Mutating a minibinder against an Actinoplanes homeodomain-like protein

A tryptophan on a short helix was the most distinctive residue of this site on the homeodomain-like domain-containing protein from Actinoplanes. Beyond it ran a loop of glycines, a valine and several charged residues, and a 94-residue minibinder lay across both. All structures and binding effects described here came from prediction, and none was measured.

Target sequence: MTTTRQRGSVPLMQRIRSARLPSPEERLAIRKRARVSREDIARELRAQGIAVTEGAVKWWEKPKAEGGVDPRPDKAILYRRLLEQLQAETAKTRTAQPSA

Starting binder: SPIEELKKKEKLDYDTRAAFVNNYREAESKEDKEELIKLLEALFKKSKKEFEETIKKLEKEGKEDSEEYKDARRELGEARASVKNLEEEWEESQ

The two are predicted to dock like this:
């Protein structure tokens, strides 16, 4: 729920950032930390009903400077959700402070 | 149609490159993929010329440190990279 400290536009800026995919570099890092392949990502997204190949994921992880492009918005929503799930799963397994 | 909308594009900016790549990957027929590659190549040739004209103009004006100059060089480099990557994917699929 909104614990808004209202320091300027922080809640609004957070919503804007949360509506976007992480950078291509961060997408790659999230996947690698979770130890899943590009094909694993593609297979999961296909199971959710969108046409995605391993090659598409490779494109999505490529920096803009290297010619990469983002998925369409509908695919981006599902891809972002999956990346968030991977981040959450990785956070559980790392438990840097398990007793804290 | 997606292909007809792309024929109307005048510049190979990021959104247009993204549209080409996404439409290419979603196309079901080899004929549509090939048409997309040809359109992309034609648009890039036109856009490259326009980027190069902008770059040369700014160099003549001594504005190599300007954001306009840096943006034009970056946009050209990004477009070239997208086109090369998609061309390679098309060539490998044949």

The binder used its second and fourth helices. Its Val21, Arg25, Asn85, Leu86 and Glu89 surrounded that tryptophan, the target's Trp59. Its Tyr14, Ala18 and Val21 covered Val69 in the target loop, while its Glu26 paired with the target's Arg72 and Lys75. A script chose the mutations, and each mutant was compared with the parent sequence, meaning the best design up to that point.

The first mutant, N22V with E26M and A81W, was predicted to diminish binding greatly. No reliable bound structure emerged. In the parent, binder Asn22 had rested on target Arg72 beside the Glu26 salt bridges, and binder Ala81 had touched target Glu66. Methionine could not replace those bridges and tryptophan may have crowded the loop, but the effects could not be separated.

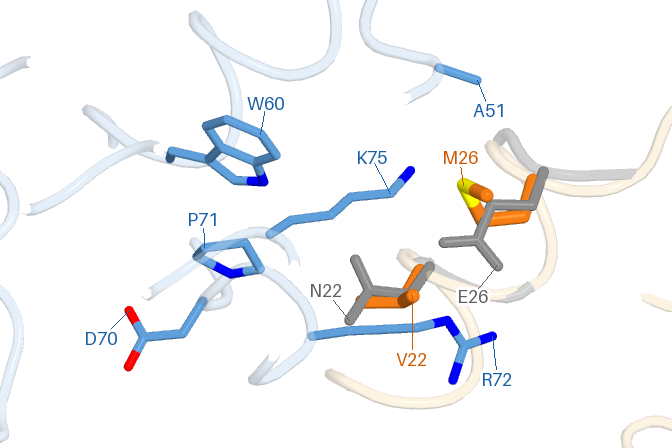
N22V and E26M laid onto the parent's pose near target Trp60, Arg72 and Lys75, with old side chains gray, new ones orange and target residues blue. Here and below, any dashes link polar atoms that lie close in one sampled model; some don't hold up in repeat predictions, and the text doesn't count them.

Combining V21T, N23D and E78G gave a large predicted loss, with no trustworthy placement on the target. Threonine put a hydroxyl where binder Val21 had met the nonpolar target side chains Trp59 and Val69. The mutant also changed Asn23, a hydrogen-bond partner of target Arg72, and removed the side chain that had leaned on target Lys64. Any of these might have contributed.

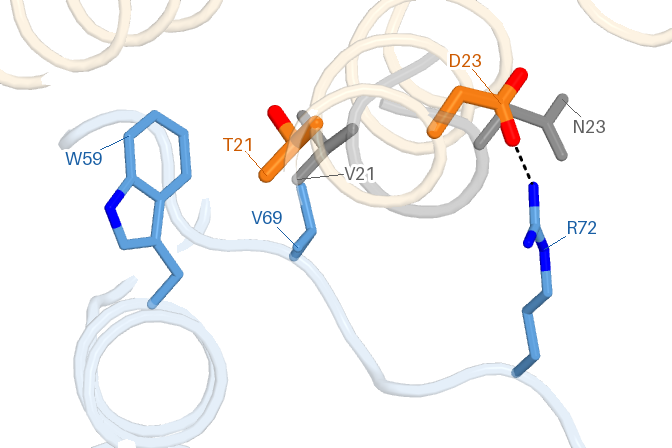
V21T and N23D with target Trp59, Val69 and Arg72.

R25H, E26R and E89I together were predicted to destabilize the complex severely, and the binder's position became uncertain. Binder Arg25 had hydrogen-bonded to target Thr53 and lain across Gly55, Ala56 and Trp59, while binder Glu89 had hydrogen-bonded to Trp59. Charge reversal at position 26 was one plausible culprit, since it faced an arginine toward the target's Arg72 and Lys75.

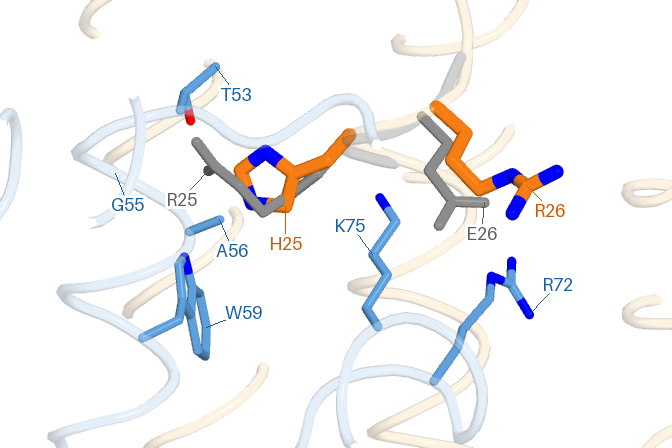
R25H and E26R on the parent's pose, beside target Thr53, Trp59, Arg72 and Lys75.

A heavy predicted loss followed R17D, E78D and E89D, which left no dependable model of the complex. Binder Arg17 had only grazed target Val69. The other mutations kept their charge but shortened the side chain by a carbon, so they may have fallen short of target Lys64 and Trp59.

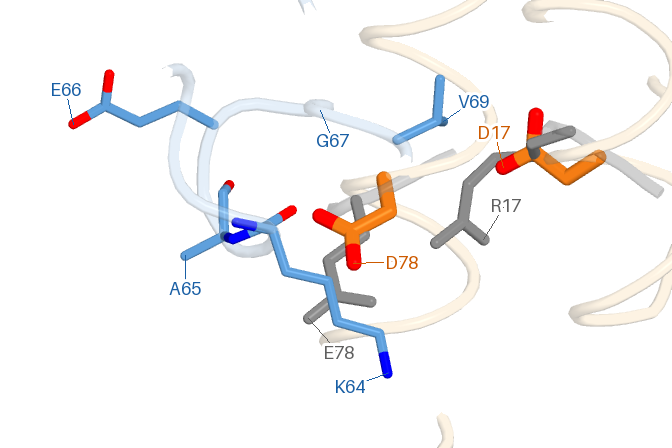
E78D and R17D overlaid on the parent's pose near target Lys64, Glu66 and Val69.

Y14E on its own was predicted to diminish binding sharply. The tyrosine, on the binder's second helix, had packed against target Lys64 and Val69 and hydrogen-bonded to the backbone of Asp70. With glutamate there, the prediction could not settle on a binding mode. In this parent, the ring's grip on the loop was apparently hard to spare.

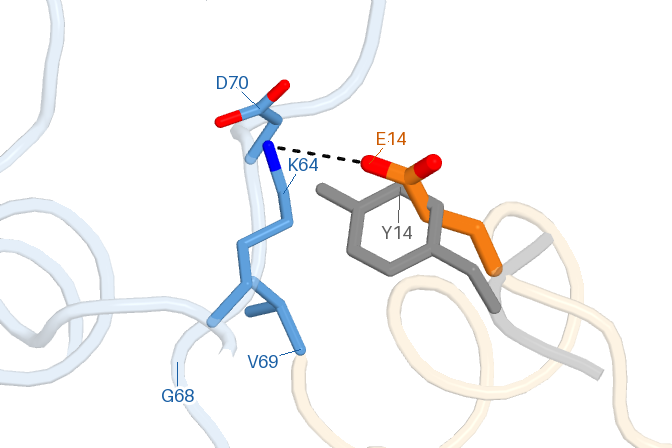
Y14E beside target Lys64, Val69 and Asp70.

The mutant carrying E26R, E78D and A81M also showed a large predicted loss and could not be placed with confidence. It again gave up the salt bridges to target Arg72 and Lys75 and shortened the binder side chain next to target Lys64. Methionine added bulk where alanine had met target Glu66, though its own cost was unknown.

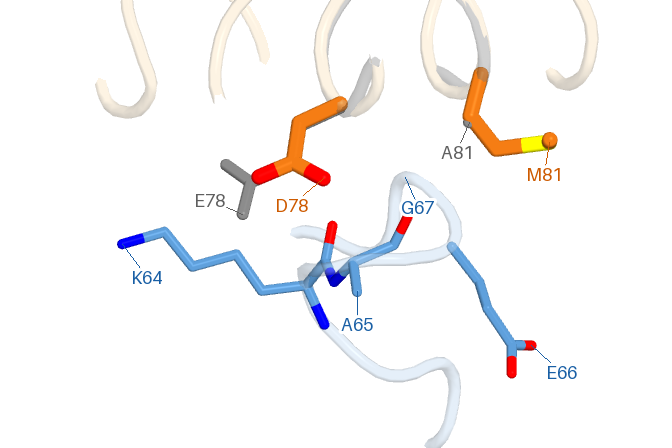
A81M and E78D mapped onto the parent's pose along target Lys64 to Gly67.

E26D, E78Q and A81D were predicted to destabilize the complex greatly, leaving its geometry unresolved. The binder's acid facing target Arg72 and Lys75 became shorter, and the one beside target Lys64 became neutral. A new acid also appeared next to target Glu66, where repulsion would be expected.

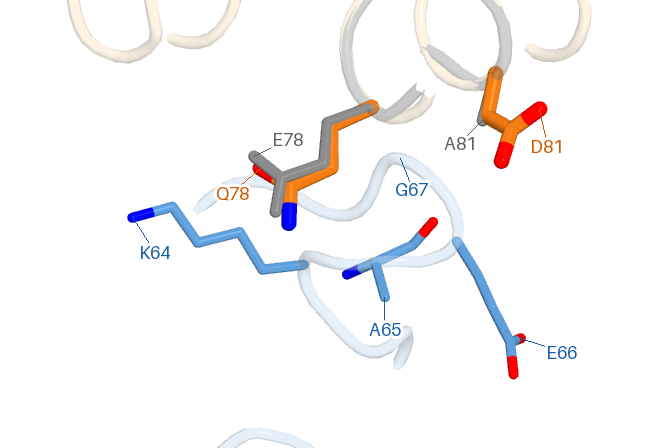
E78Q and A81D on the parent's pose, with target Lys64, Ala65, Glu66 and Gly67.

With R17L, R25G and E89Q, the predicted loss was again severe, and no credible bound arrangement appeared. Glycine removed the whole binder side chain that had covered target Gly55, Ala56 and Trp59, and it also tends to loosen helices. That seemed a likelier cause than changing the binder's glancing contact with Val69 or its hydrogen-bond partner for Trp59, but it was not tested alone.

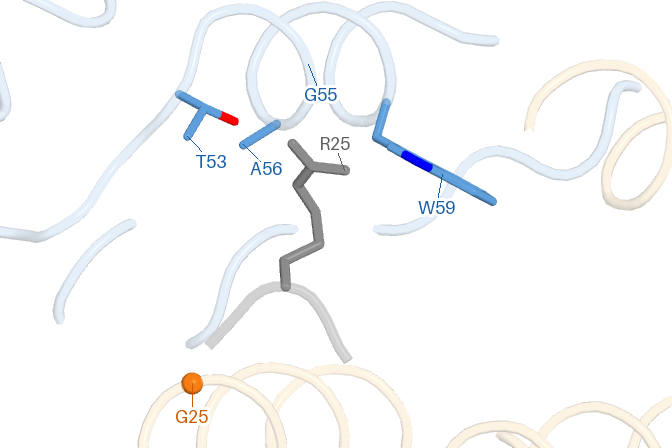
R25G placed on the parent's pose over target Thr53, Gly55, Ala56 and Trp59.

N22D, E78Q and E89F were together predicted to diminish binding greatly. These binder positions had touched target Arg72, Lys64 and Trp59, respectively. Phenylalanine could not keep the hydrogen bond to Trp59, and glutamine removed a charge near Lys64, but without a reliable structure the cause stayed open.

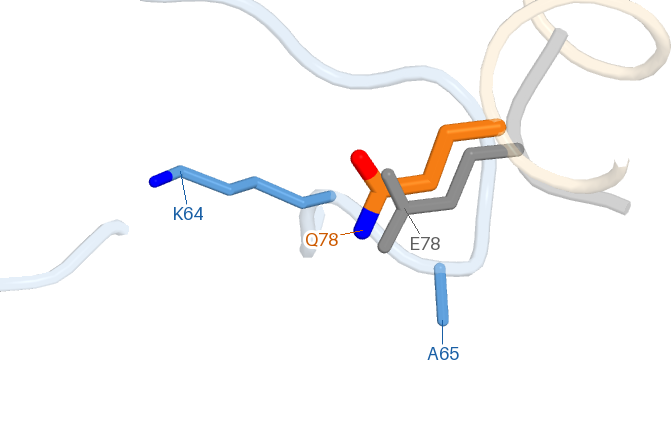
E78Q next to target Lys64 and Ala65.

The combination V21K, R25Y and E78D brought a large predicted loss and no convincing complex. Lysine placed a charge in the nonpolar contact with target Trp59 and Val69, which would usually be costly. Since binder position 78 was shortened too, the result said little about tyrosine's fit over the target helix.

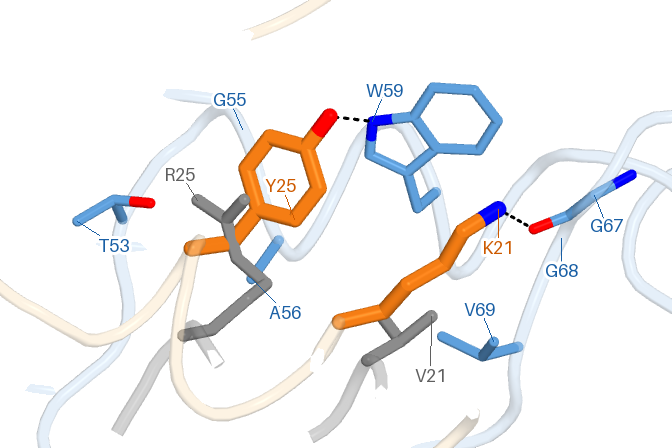
R25Y and V21K with target Gly55, Ala56, Trp59 and Val69.

N23Y was predicted to diminish binding. The binder's Asn23 had hydrogen-bonded to target Arg72, whereas the tyrosine merely lay against it. Aromatic rings can pair well with arginine, but in this parent the packing apparently did not repay the lost polar contact.

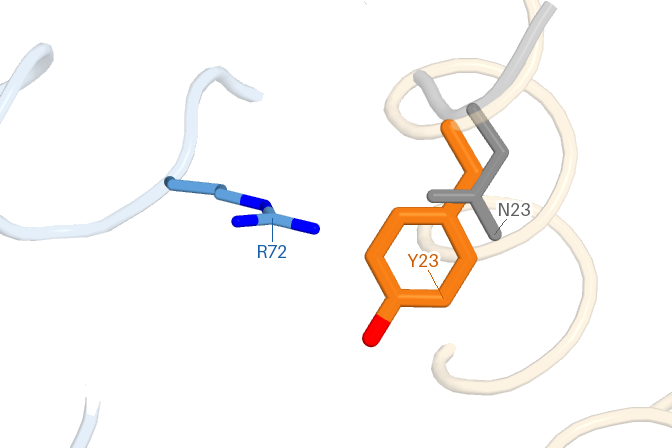
N23Y beside target Arg72.

E78H alone was predicted to destabilize the complex severely, and the binder no longer had a well-defined position. Glu78, on its fourth helix, had simply packed against target Lys64, a modest contact for so large an effect. A long acidic side chain may have suited the lysine in both reach and charge. That would fit the earlier glycine, aspartate and glutamine mutants, although each carried other mutations.

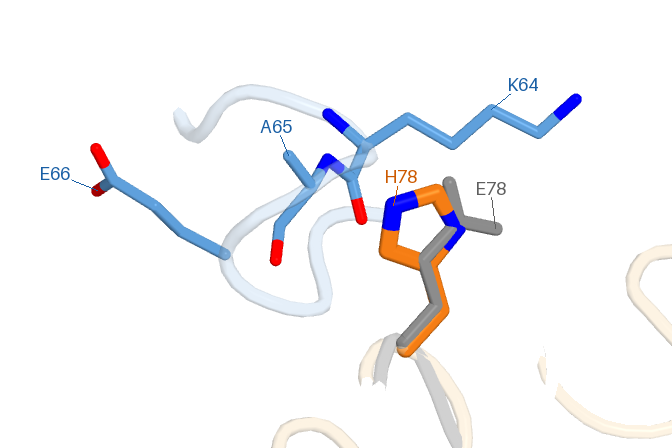
E78H superimposed on the parent's pose near target Lys64, Ala65 and Glu66.

A18S was predicted to boost binding. Serine kept the alanine's contact with target Val69 and added a hydrogen bond to the backbone of target Asp70, while binder Tyr14 gained packing against Asp70. A small hydroxyl probably suited a spot where the loop's backbone lay within reach. This mutant became the parent sequence.

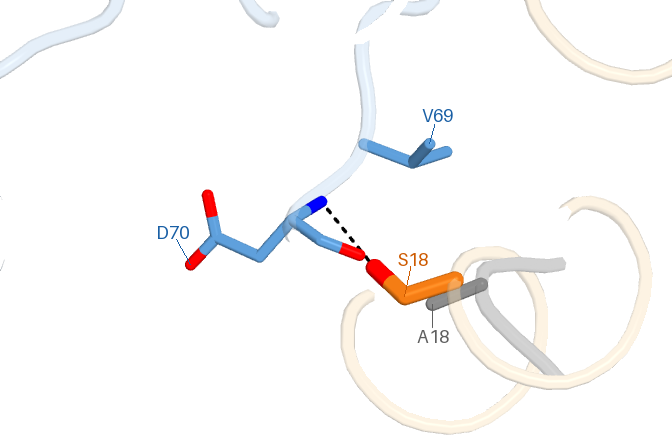
A18S with target Val69 and Asp70.

R25F gave a predicted gain. Phenylalanine lost the arginine's hydrogen bond to target Thr53 but still covered Gly55, Ala56 and Trp59, a largely nonpolar patch that plausibly suited a flat ring. Elsewhere, binder Glu89 gained a salt bridge to target Lys58 and packing on Trp59, and binder Asn22 hydrogen-bonded to target Trp60. Ser18 lost its bond to the target backbone, so the benefit may have reflected a resettling of the whole interface. The parent sequence now held A18S and R25F.

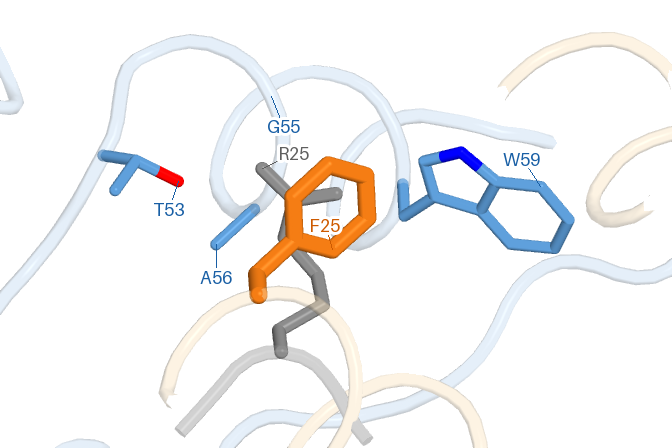
R25F against target Thr53, Gly55, Ala56 and Trp59.

Y14H, R17Y and S18D together were predicted to destabilize the complex. Histidine made no lasting contact where binder Tyr14 had held target Lys64, Val69 and Asp70. The new Tyr17 packed against target Gly67 and Val69 and hydrogen-bonded to the Gly67 backbone, and the new Asp18 still touched Val69. However, binder Asn22 lost its bonds to target Trp60 and the Asp70 backbone, and binder Glu78 left Lys64. The added contacts seemed not to cover these losses.

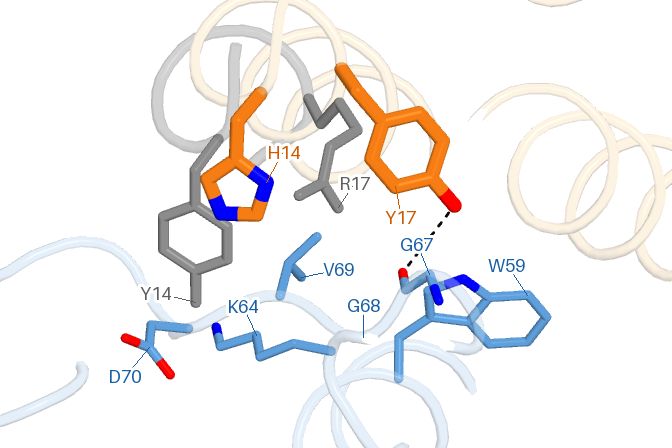
Y14H and R17Y near target Lys64, Gly67, Val69 and Asp70.

N22D by itself produced a predicted loss. The aspartate formed a salt bridge with target Lys75 but gave up the asparagine's hydrogen bonds to Trp60 and the Asp70 backbone, and its packing on Arg72. Binder Asn23 and Glu26 also lost hold of Arg72. Binder Ser18 regained its backbone bond and Phe25 reached target Thr53, yet in this setting the exchange was unfavorable, perhaps because Arg72 was left short of partners.

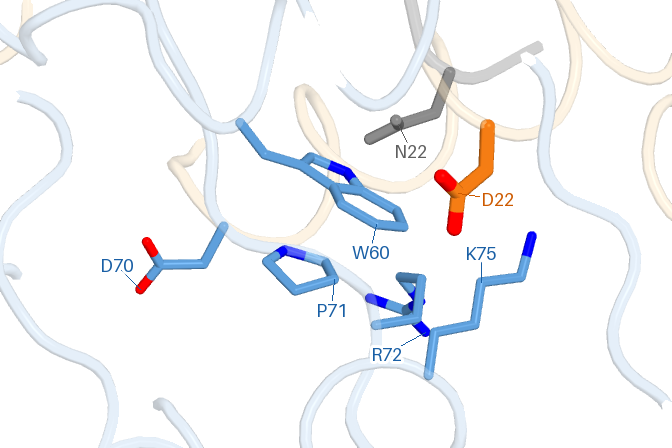
N22D among target Trp60, Asp70, Arg72 and Lys75.

Y14E, N22D and E87T in combination were predicted to boost binding, and all were carried into the parent sequence. Binder Glu14 kept the tyrosine's packing on target Lys64 and Val69 and its bond to the Asp70 backbone. It added a salt bridge to Lys64, though it sat near the like charge of Asp70. Binder Asp22 again paired with target Lys75, and position 87 made no steady target contact before or after. Binder Asn23 and Glu26 again let go of Arg72, but now binder Asp15 formed a salt bridge with it and Ala19 packed against it. Ser18 recovered its backbone bond, while Phe25 lost touch with target Ala56.

Y14E and N22D had each been a predicted loss alone, Y14E in a parent lacking Ser18 and Phe25. The new partners for target Arg72 may have offset the cost of N22D, but no single mutation could be credited.

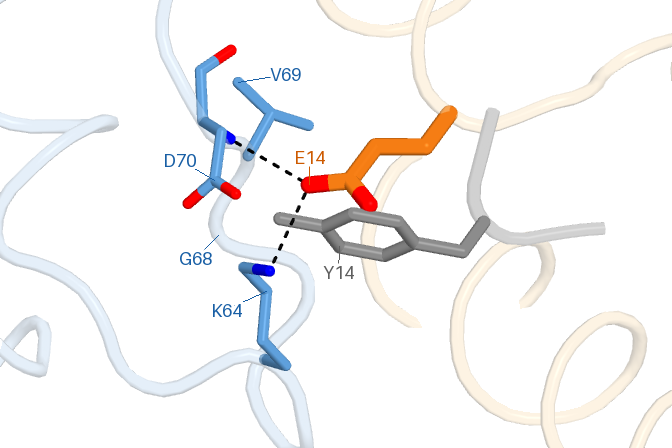
Y14E with target Lys64, Gly68, Val69 and Asp70.

S18Q was predicted to diminish binding. Glutamine kept the bond to the target's Asp70 backbone and the contact with Val69, and extended its packing to Asp70 and Arg72. Meanwhile, binder Glu14 lost both Val69 and the Asp70 backbone, and binder Ala19 lost Arg72. The longer side chain appeared to gain its contacts at its neighbors' expense.

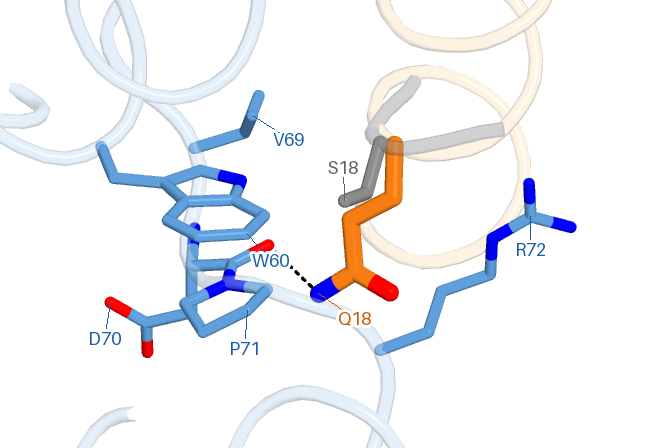
S18Q beside target Trp60, Val69, Asp70 and Arg72.

D15T left predicted binding essentially unchanged and was not kept. Threonine only brushed target Arg72, where the aspartate had made a salt bridge, but binder Asp22 picked up a bridge to that arginine. One acid could apparently stand in for another.

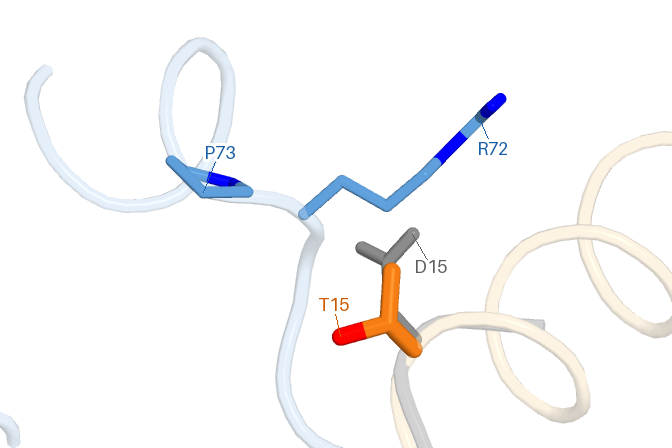
D15T near target Arg72 and Pro73.

The best design overall carried Y14E, A18S, N22D, R25F and E87T. It had a confidently modelled interface and a large predicted gain over the starting binder.

Final binder: SPIEELKKKEKLDEDTRSAFVDNYFEAESKEDKEELIKLLEALFKKSKKEFEETIKKLEKEGKEDSEEYKDARRELGEARASVKNLTEEWEESQ

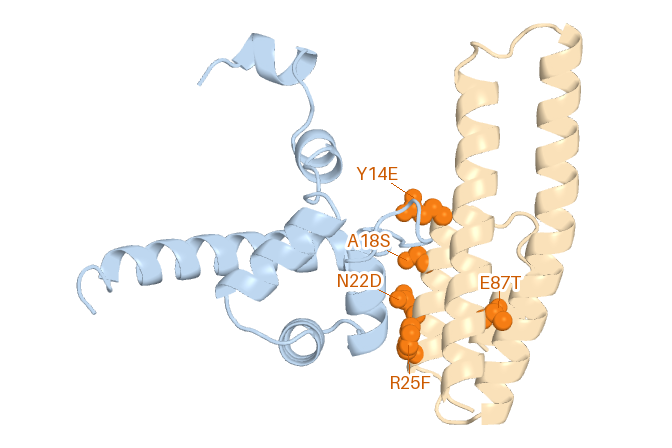
The final complex, with the target pale blue, the binder pale orange and side chains that differ from the start shown as orange spheres.

Taken together, the predictions favored nonpolar cover for the target's Trp59. Binder Phe25 lay across it and the neighboring Gly55 and Thr53, supported by Val21 and Leu86, with Val21 also reaching target Val69. Binder Asn85 and Glu89 completed the rim, the latter pairing with target Lys58. Along the target loop, the predictions favored small or polar side chains, with binder Ser18, Ser82 and Asn85 hydrogen-bonding to the backbone of Asp70, Gly67 and Glu66, respectively.

The target's basic residues were best met by acids on the binder: Glu14 and Glu78 at Lys64, Asp22 at Lys75, and Asp15 or a nearby acid at Arg72. The acids at 14 and 22 were favored only in a combined mutant, so their value depended on context. The predictions argued most directly against histidine at binder position 78, glutamine at 18 and, in the starting binder, tyrosine at 23. Less certainly, because these came with other mutations, they disfavored polar or charged residues at 21, glycine at 25, positive charge at 26, bulk or an acid at 81, and replacing Glu89.